Substitutions in an antibody Fv against a J domain-containing protein

The target is a J domain-containing protein from the Acinetobacter calcoaceticus/baumannii complex.

Target sequence: MNTFINYYEILHVSQDAPVEIIRLAYKGLAQKYHPDRYQGNDANEKMQLINEALEVLTNENKRKDFDLKWLCCTKRDCSKFCVST

Starting Fv, numbered sequentially along each chain: VH: DVQLQESGPSLVKPSQTLSLTCSVTGDSITSDAWSWIRKFPGNRLEYMGFVRKDGSATYNPSLKSRISITRDTSKNQYYLDLNSVTTEDTATYYCANADGGYWGQGTLVTVSA VL: DIVLTQSPATLSVTPGNSVSLSCRASQSVLLQLHWYQQKSHESPRLLIKYVDILLSGIPSRFSGSGSGTDFTLSINSVETEDFGMYFCQQTFNFPYTFGGGTKLEIK

Predicted complex (target, then binder):
């Protein structure tokens, strides 16, 4: 339940990906996982995750805040910043 | 080369069920998701619903369970049933694949006494 | 339901000039905004998927831009075959919705 969601992994891009690449990755995944084409019972969950990833990673301030959590949760244990969501 | 063709009555009386068929050639209907879209007088488009590759369907809530979209894979056809129609259901009805790349010609259905 | 408001309702243009058509969403649809063209007595034709991806066979004079709530379809050097109705569509939340359309007509 207290799992850090790595939006860079959700979109299959590197942490330093430019916004243009993030947008392109989103479009490809959105087309793949769209509920009218994707048959998995997790279609809504997958779409929700890629939507969240785009919204955070293409907003300069939100991405900056996310990168602090990302650094804490993927590079070192910083319990103060790695909170459950 | 995928082609879609709508067929069915052009005139339906109020309170009856509107039933349309979309015939698909050039691809199997199990290979894609398929939708019904209608255009009212005055150029308003409404997405009515779609049927997935596994046969399950999702419907626009505005149609209040009046709608059913089904398919017959042996005939390579899918269907629209719209119950309890009123004159407000008068529109041109289109079948299309779900991503919008292929459309039928459309069929005008008039609901009139 | 997400409402898509297109403006202007009618756009008169002399062939050779460029135009921009607006689509505004009542809430963010991220990048899930698509553009259709419909000429008289024809079915809708998908022009652009996901804001700015032109479908195969669509002339390069068509382009799209925007994100979130504000989107634009641009036509550089309008040709006579471009006149007709243009609709935006969102596929972010079901039910998917269309804008009210912009009629592009000869001036």
């Amino acid at each position: 339940m207290n799992t850090f969601i790595n939006y860079y992994e959700i979109l299959h891009v590197s942490q330093d990906a430019p916004v243009e690449i993030i947008r392109l990755a989103y479009k490809g995944l959105a087309q793949k996982y769209h509920p009218d084409r994707y048959q998995g019972n997790d279609a809504n969950e997958k779409m929700q995750l890629i939507n969240e990833a785009l919204e955070v990673l293409t907003n300069e301030n939100k991405r900056k805040d996310f990168d602090l959590k990302w650094l804490c949760c993927t590079k070192r244990d910083c319990s103060k910043f790695c909170v459950s969501t | 080369d995928v082609q879609l063709q709508e067929s069915g009555p052009s005139l339906v009386k109020p309170s009856q069920t509107l039933s349309l068929t979309c015939s698909v050639t050039g691809d199997s209907i199990t290979s894609d998701a398929w939708s019904w879209i209608r255009k009212f007088p005055g150029n308003r488009l409404e997405y009515m619903g779609f049927v997935r590759k596994d046969g399950s369907a999702t419907y626009n809530p505005s149609l209040k369970s009046r709608i059913s979209i089904t398919r017959d894979t042996s005939k390579n056809q899918y269907y629209l049933d719209l119950n309890s129609v009123t004159t407000e259901d008068t529109a041109t009805y289109y079948c299309a694949n779900a991503d919008g790349g292929y459309w039928g010609q459309g069929t005008l259905v008039t609901v009139s006494a | 339901d997400i409402v898509l408001t297109q403006s202007p309702a009618t756009l008169s243009v002399t062939p050779g000039n460029s135009v921009s058509l607006s689509c505004r969403a009542s809430q963010s649809v991220l990048l899930q905004l698509h553009w259709y063209q419909q000429k008289s007595h024809e079915s809708p034709r998908l022009l652009i998927k996901y804001v700015d991806i032109l479908l195969s066979g669509i002339p390069s004079r068509f382009s799209g831009s925007g994100s979130g709530t504000d989107f634009t379809l641009s036509i550089n050097s309008v040709e006579t075959e471009d006149f007709g109705m243009y609709f935006c569509q969102q596929t972010f939340n079901f039910p998917y919705t269309f804008g009210g359309g912009t009629k592009l007509e000869i001036k």

All structures and binding effects described here are model predictions, not experimental findings.

1. For heavy-chain Lys53→Leu + light-chain Leu31→Tyr + Tyr50→Trp + Phe92→Leu, predicted affinity was severely compromised, and the starting design remained the baseline. Originally, light-chain Leu31 and Tyr50 lay against the target helix around Lys27, Phe92 against target Asn51, and heavy-chain Lys53 against target Gln39. The candidate could not be placed reliably. Larger rings may have crowded the helix, but no substitution could be blamed individually.

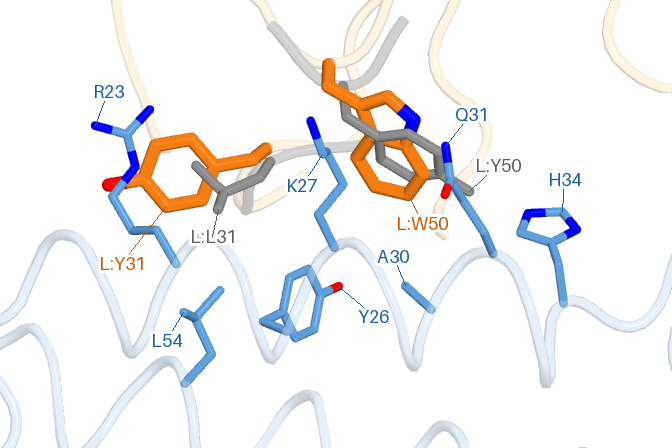
Light-chain Tyr50→Trp and Leu31→Tyr near target Arg23, Tyr26, Lys27 and Gln31, with old side chains gray, new ones orange and target residues blue. The close-ups each come from a single predicted structure, whose polar contacts are dashed; the text follows the consensus of the predictions, so the two can differ.

2. Following heavy-chain Phe50→Ser in CDR-H2, the target was predicted to be bound better than by the baseline. Serine gave up the ring's contact with target Pro35, but heavy-chain Asp32 gained a salt bridge to target Arg37, and light-chain Tyr96 a hydrogen bond to target Asp36. The benefit may therefore have been indirect. This candidate became the baseline.

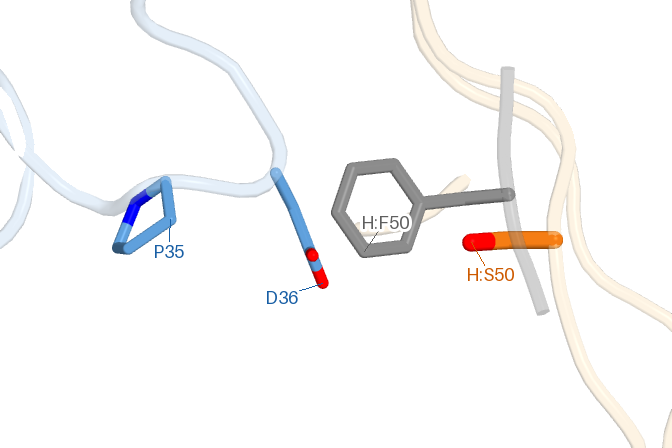
Heavy-chain Phe50→Ser beside target Pro35 and Asp36.

3. With heavy-chain Asp32→Tyr + Asp54→Asn + light-chain Leu30→Tyr + Phe92→Gln, the modelled association was stronger. Heavy-chain Asn54 and light-chain Gln92 replaced glancing contacts with hydrogen bonds to target Gln39 and Asn51, respectively, as suits amides that both donate and accept. Light-chain Tyr30 covered target Asn51 and Leu54 as leucine had. Heavy-chain position 32 lost its salt bridge, while light-chain Asp52 gained one to target Arg23. The substitutions were carried forward together, their separate contributions unresolved.

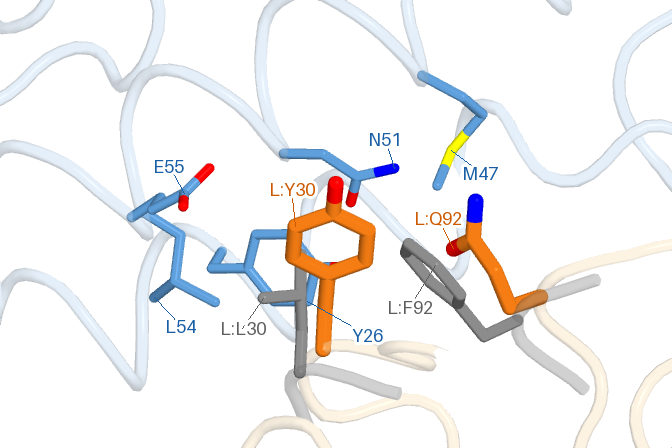
Light-chain Leu30→Tyr and Phe92→Gln near target Asn51 and Leu54.

4. The heavy-chain Ser50→Phe + Asp99→Glu + Gly101→Val candidate was expected to bind more strongly and became the baseline. Restored Phe50 again met target Pro35, so serine was not needed in this setting. In CDR-H3, Glu99 kept aspartate's salt bridge to target Arg37, added contact with His34 and formed a backbone hydrogen bond to Asp36, though it brought like charges close. Val101 made no lasting contact. Heavy-chain Tyr32 and Ala33 also engaged this target loop, suggesting a better overall fit.

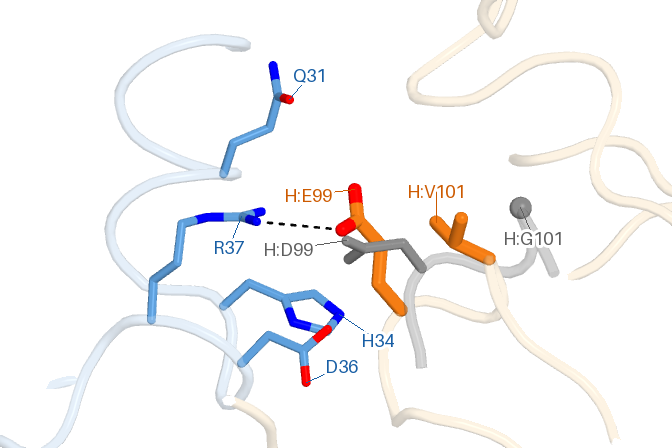
Heavy-chain Asp99→Glu and Gly101→Val, with target His34, Asp36 and Arg37.

5. For heavy-chain Ala33→Ser + light-chain Tyr30→Leu + Gln92→Phe + Asn93→Gln, computed affinity fell, and the baseline was kept. Heavy-chain Ser33 hydrogen-bonded to the backbone of target Asp36 but lacked alanine's packing on Pro35. In the light chain, Phe92 could not reproduce glutamine's hydrogen bond to target Asn51, Leu30 still covered target Asn51 and Leu54, and position 93 stayed uninvolved. Either loss could have contributed.

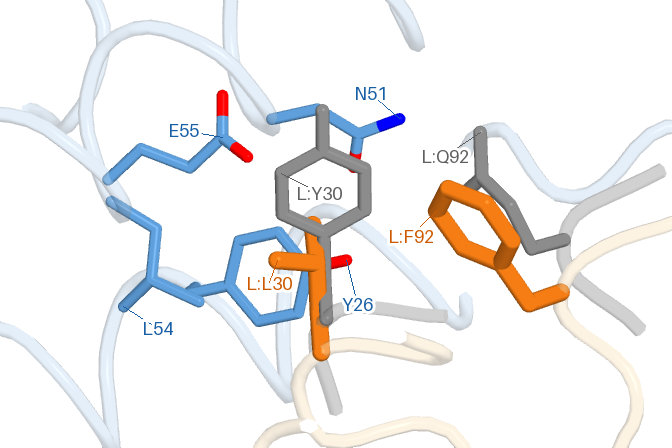
Light-chain Tyr30→Leu and Gln92→Phe near target Asn51, Leu54 and Glu55.

6. Following heavy-chain Ala57→Val, the target was predicted to be bound about as well as before. Neither side chain at this CDR-H2 position made steady contact, so the added bulk presumably had nothing to act on. Alanine was retained.

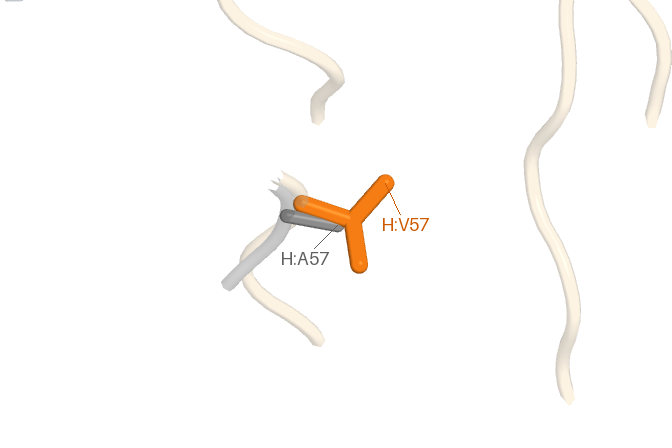
Heavy-chain Ala57→Val, with no target residue close enough to be drawn.

7. In the light-chain Asp52→Gly candidate, the modelled association was far weaker, and the substitution was rejected. This CDR-L2 aspartate had formed salt bridges with target Arg23 and Lys27, neighbors on one helical face. With glycine, no dependable binding arrangement emerged. The carboxylate probably anchored the light chain to this positive patch, although added loop flexibility may also have mattered.

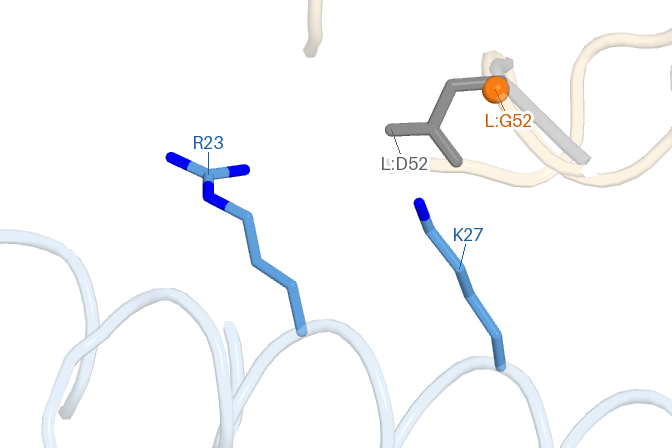
Light-chain Asp52→Gly beside target Arg23 and Lys27.

8. The heavy-chain Tyr32→Asn + Glu99→Gly + light-chain Tyr30→Leu candidate was expected to bind far less strongly and was discarded. Heavy-chain Asn32 lost tyrosine's packing on target Asp36, and Gly99 only grazed the loop that glutamate had held. Light-chain Leu30 kept the same partners as tyrosine. Hydrogen bonds from heavy-chain Ala33 and Asn97 to target Asp36, and from light-chain Gln92 to target Asn51, disappeared, suggesting a widespread disturbance.

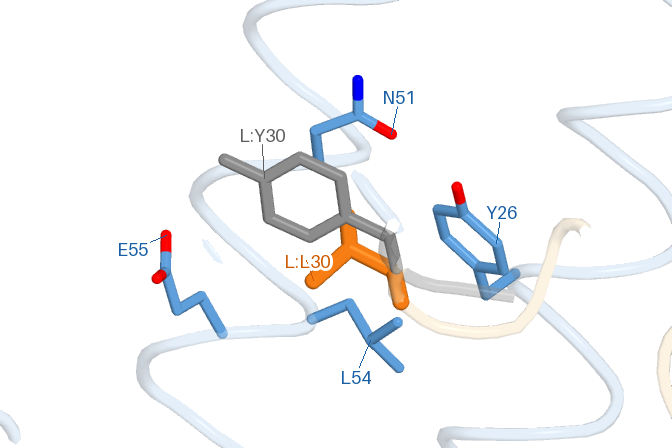
Light-chain Tyr30→Leu near target Tyr26, Asn51 and Leu54.

9. For heavy-chain Glu99→Gly alone, predicted affinity improved, giving a new baseline. Glycine kept the backbone hydrogen bond to target Asp36 while giving up the Arg37 salt bridge and His34 contact. Relief of repulsion from Asp36 plausibly outweighed those losses. The decline in candidate 8 thus pointed to its tyrosine replacements, singly or in combination with the other changes.

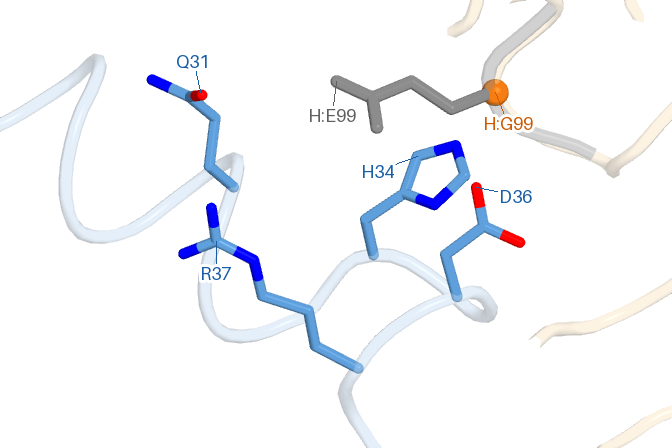
Heavy-chain Glu99→Gly near target His34, Asp36 and Arg37.

10. Following heavy-chain Ala33→Asn + Asn54→Val + light-chain Tyr96→Phe, the target was predicted to be bound far worse, and the baseline stood. Heavy-chain Asn33 extended alanine's contacts in CDR-H1, adding hydrogen bonds to target Gln39 and the backbone of Pro35 and Tyr38. Heavy-chain Val54 only brushed target Gln39, as asparagine had, while light-chain Phe96 packed more closely on target Pro35. These richer contacts did not explain the outcome.

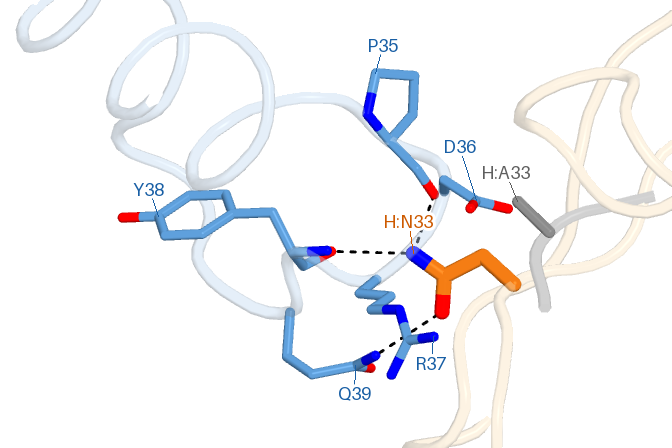
Heavy-chain Ala33→Asn beside the target loop from Pro35 to Gln39.

11. In the heavy-chain Ala98→Tyr candidate, the modelled association was weaker, so alanine stayed. The ring lay against target His34 and Pro35, but the backbone hydrogen bond from this position to target Asp36 was lost, along with those from heavy-chain Asn97 and Gly99. The bulky side chain may have displaced CDR-H3 from the aspartate.

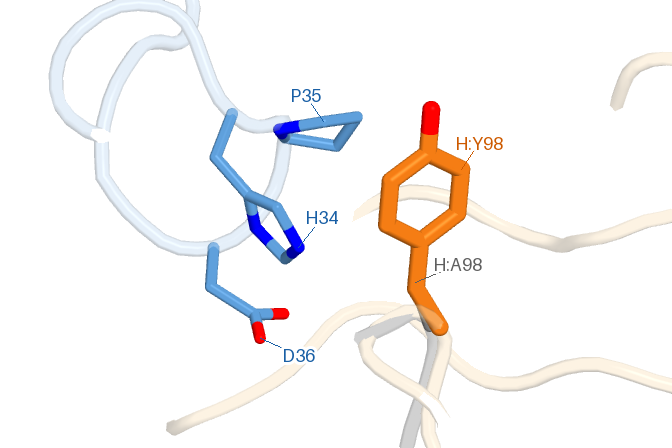
Heavy-chain Ala98→Tyr near target His34, Pro35 and Asp36.

12. The light-chain Tyr30→Ser candidate was expected to bind less strongly and was not adopted. Tyrosine in CDR-L1 had covered target Asn51 and Leu54, whereas serine scarcely reached them, and light-chain Gln32 lost contact with target Tyr26. This partly hydrophobic helical surface appeared to need a larger side chain.

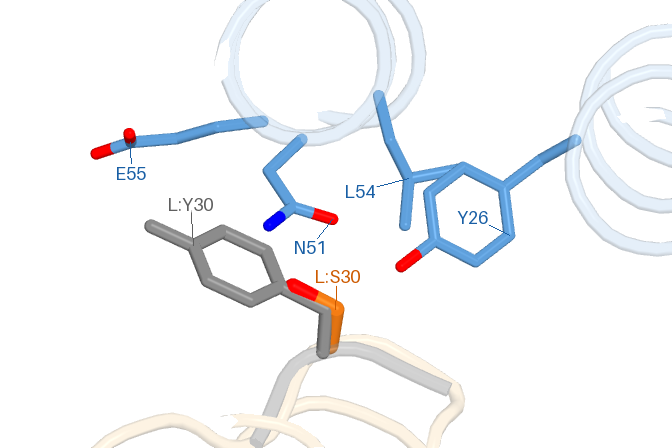
Light-chain Tyr30→Ser near target Tyr26, Asn51 and Leu54.

13. For heavy-chain Ala98→Val, computed affinity was essentially unaltered, and the baseline was kept. Like tyrosine, valine exchanged the backbone hydrogen bond to target Asp36 for packing on His34 and Pro35. Here, however, the bonds from heavy-chain Asn97 and Gly99 survived, which may explain why the smaller residue was tolerated.

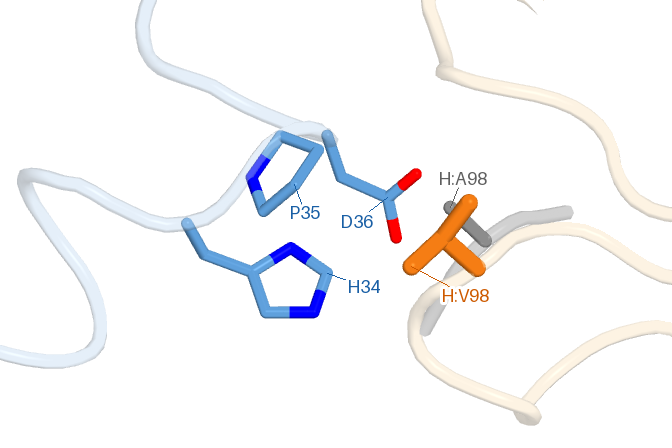
Heavy-chain Ala98→Val near target His34, Pro35 and Asp36.

14. Following heavy-chain Gly99→Asn, the target was predicted to be bound worse, and glycine was retained. A side-chain hydrogen bond to target Asp36 replaced the backbone one, and heavy-chain Asn97 lost its own bond to that residue. Since even a neutral side chain was unfavorable, glycine's advantage may have involved space or backbone shape as well as charge.

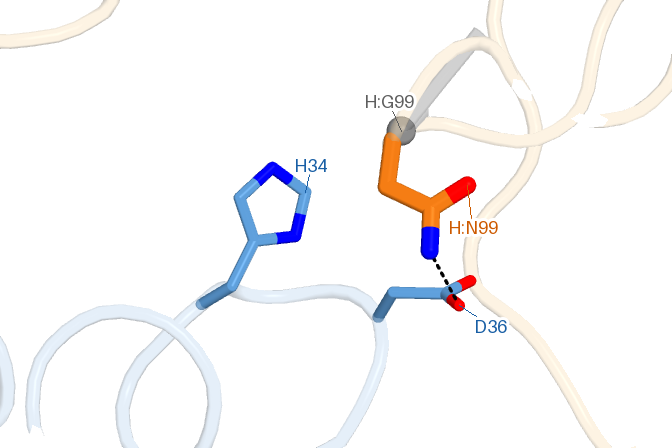
Heavy-chain Gly99→Asn beside target His34 and Asp36.

15. With heavy-chain Asn97→Asp + Ala98→Pro + light-chain Tyr30→Leu + Ile53→Glu, the modelled association was far weaker, and the baseline was unchanged. Heavy-chain Asp97 and Pro98 both lost their predecessors' hydrogen bonds to target Asp36. Aspartate would be expected to repel that residue, and proline has no backbone NH to donate. Light-chain Leu30 kept tyrosine's partners, while Glu53 retained packing on target Lys27 and added a hydrogen bond to Gln31. The CDR-H3 substitutions were plausible causes, but neither was tested alone.

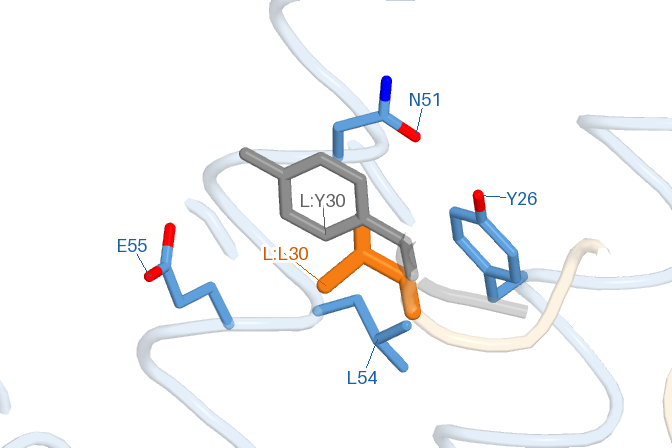
Light-chain Tyr30→Leu near target Asn51, Leu54 and Glu55.

Candidate 9 was the best design overall, with a confidently modelled interface and far better predicted binding than the start. It differed by heavy-chain Tyr32, Asn54, Gly99 and Val101 and light-chain Tyr30 and Gln92.

Final Fv: VH: DVQLQESGPSLVKPSQTLSLTCSVTGDSITSYAWSWIRKFPGNRLEYMGFVRKNGSATYNPSLKSRISITRDTSKNQYYLDLNSVTTEDTATYYCANAGGVYWGQGTLVTVSA VL: DIVLTQSPATLSVTPGNSVSLSCRASQSVYLQLHWYQQKSHESPRLLIKYVDILLSGIPSRFSGSGSGTDFTLSINSVETEDFGMYFCQQTQNFPYTFGGGTKLEIK

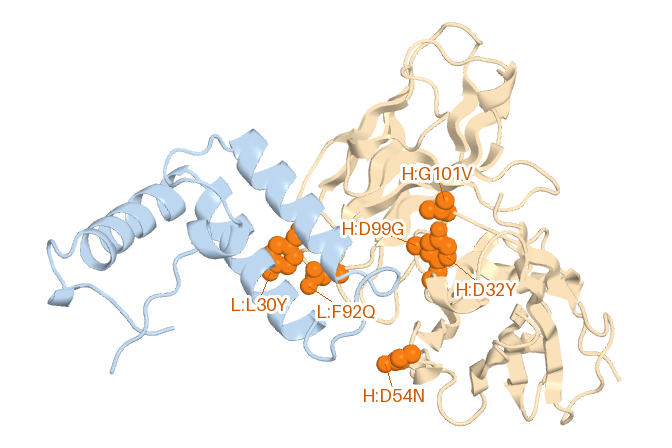
The final complex, with the target pale blue, the binder pale orange and side chains that differ from the start shown as orange spheres.

On the target's His34–Gln39 loop, the predictions favored surrounding Asp36 with neutral hydrogen-bonding groups: heavy-chain Asn97 and the backbones of Ala33, Ala98 and Gly99. Glycine did best at position 99, and alanine or valine suited position 98. Heavy-chain Tyr32 packed on target Asp36 and Phe50 on target Pro35, although the benefit of neither ring was isolated.

On the target's helices, the predictions favored an acidic light-chain residue 52 facing Arg23 and Lys27, flanked by the nonpolar packing of light-chain Leu31, Tyr50 and Ile53. Target Asn51 and Leu54 called for a large side chain at light-chain position 30. Tyrosine there and hydrogen-bonding glutamine at light-chain position 92 were favored as part of a group.

The predictions argued against removing the light-chain Asp52 charge, shrinking light-chain residue 30 to serine, and placing negative charge or bulk in CDR-H3 beside target Asp36. Additional contacts were not enough to make a design better.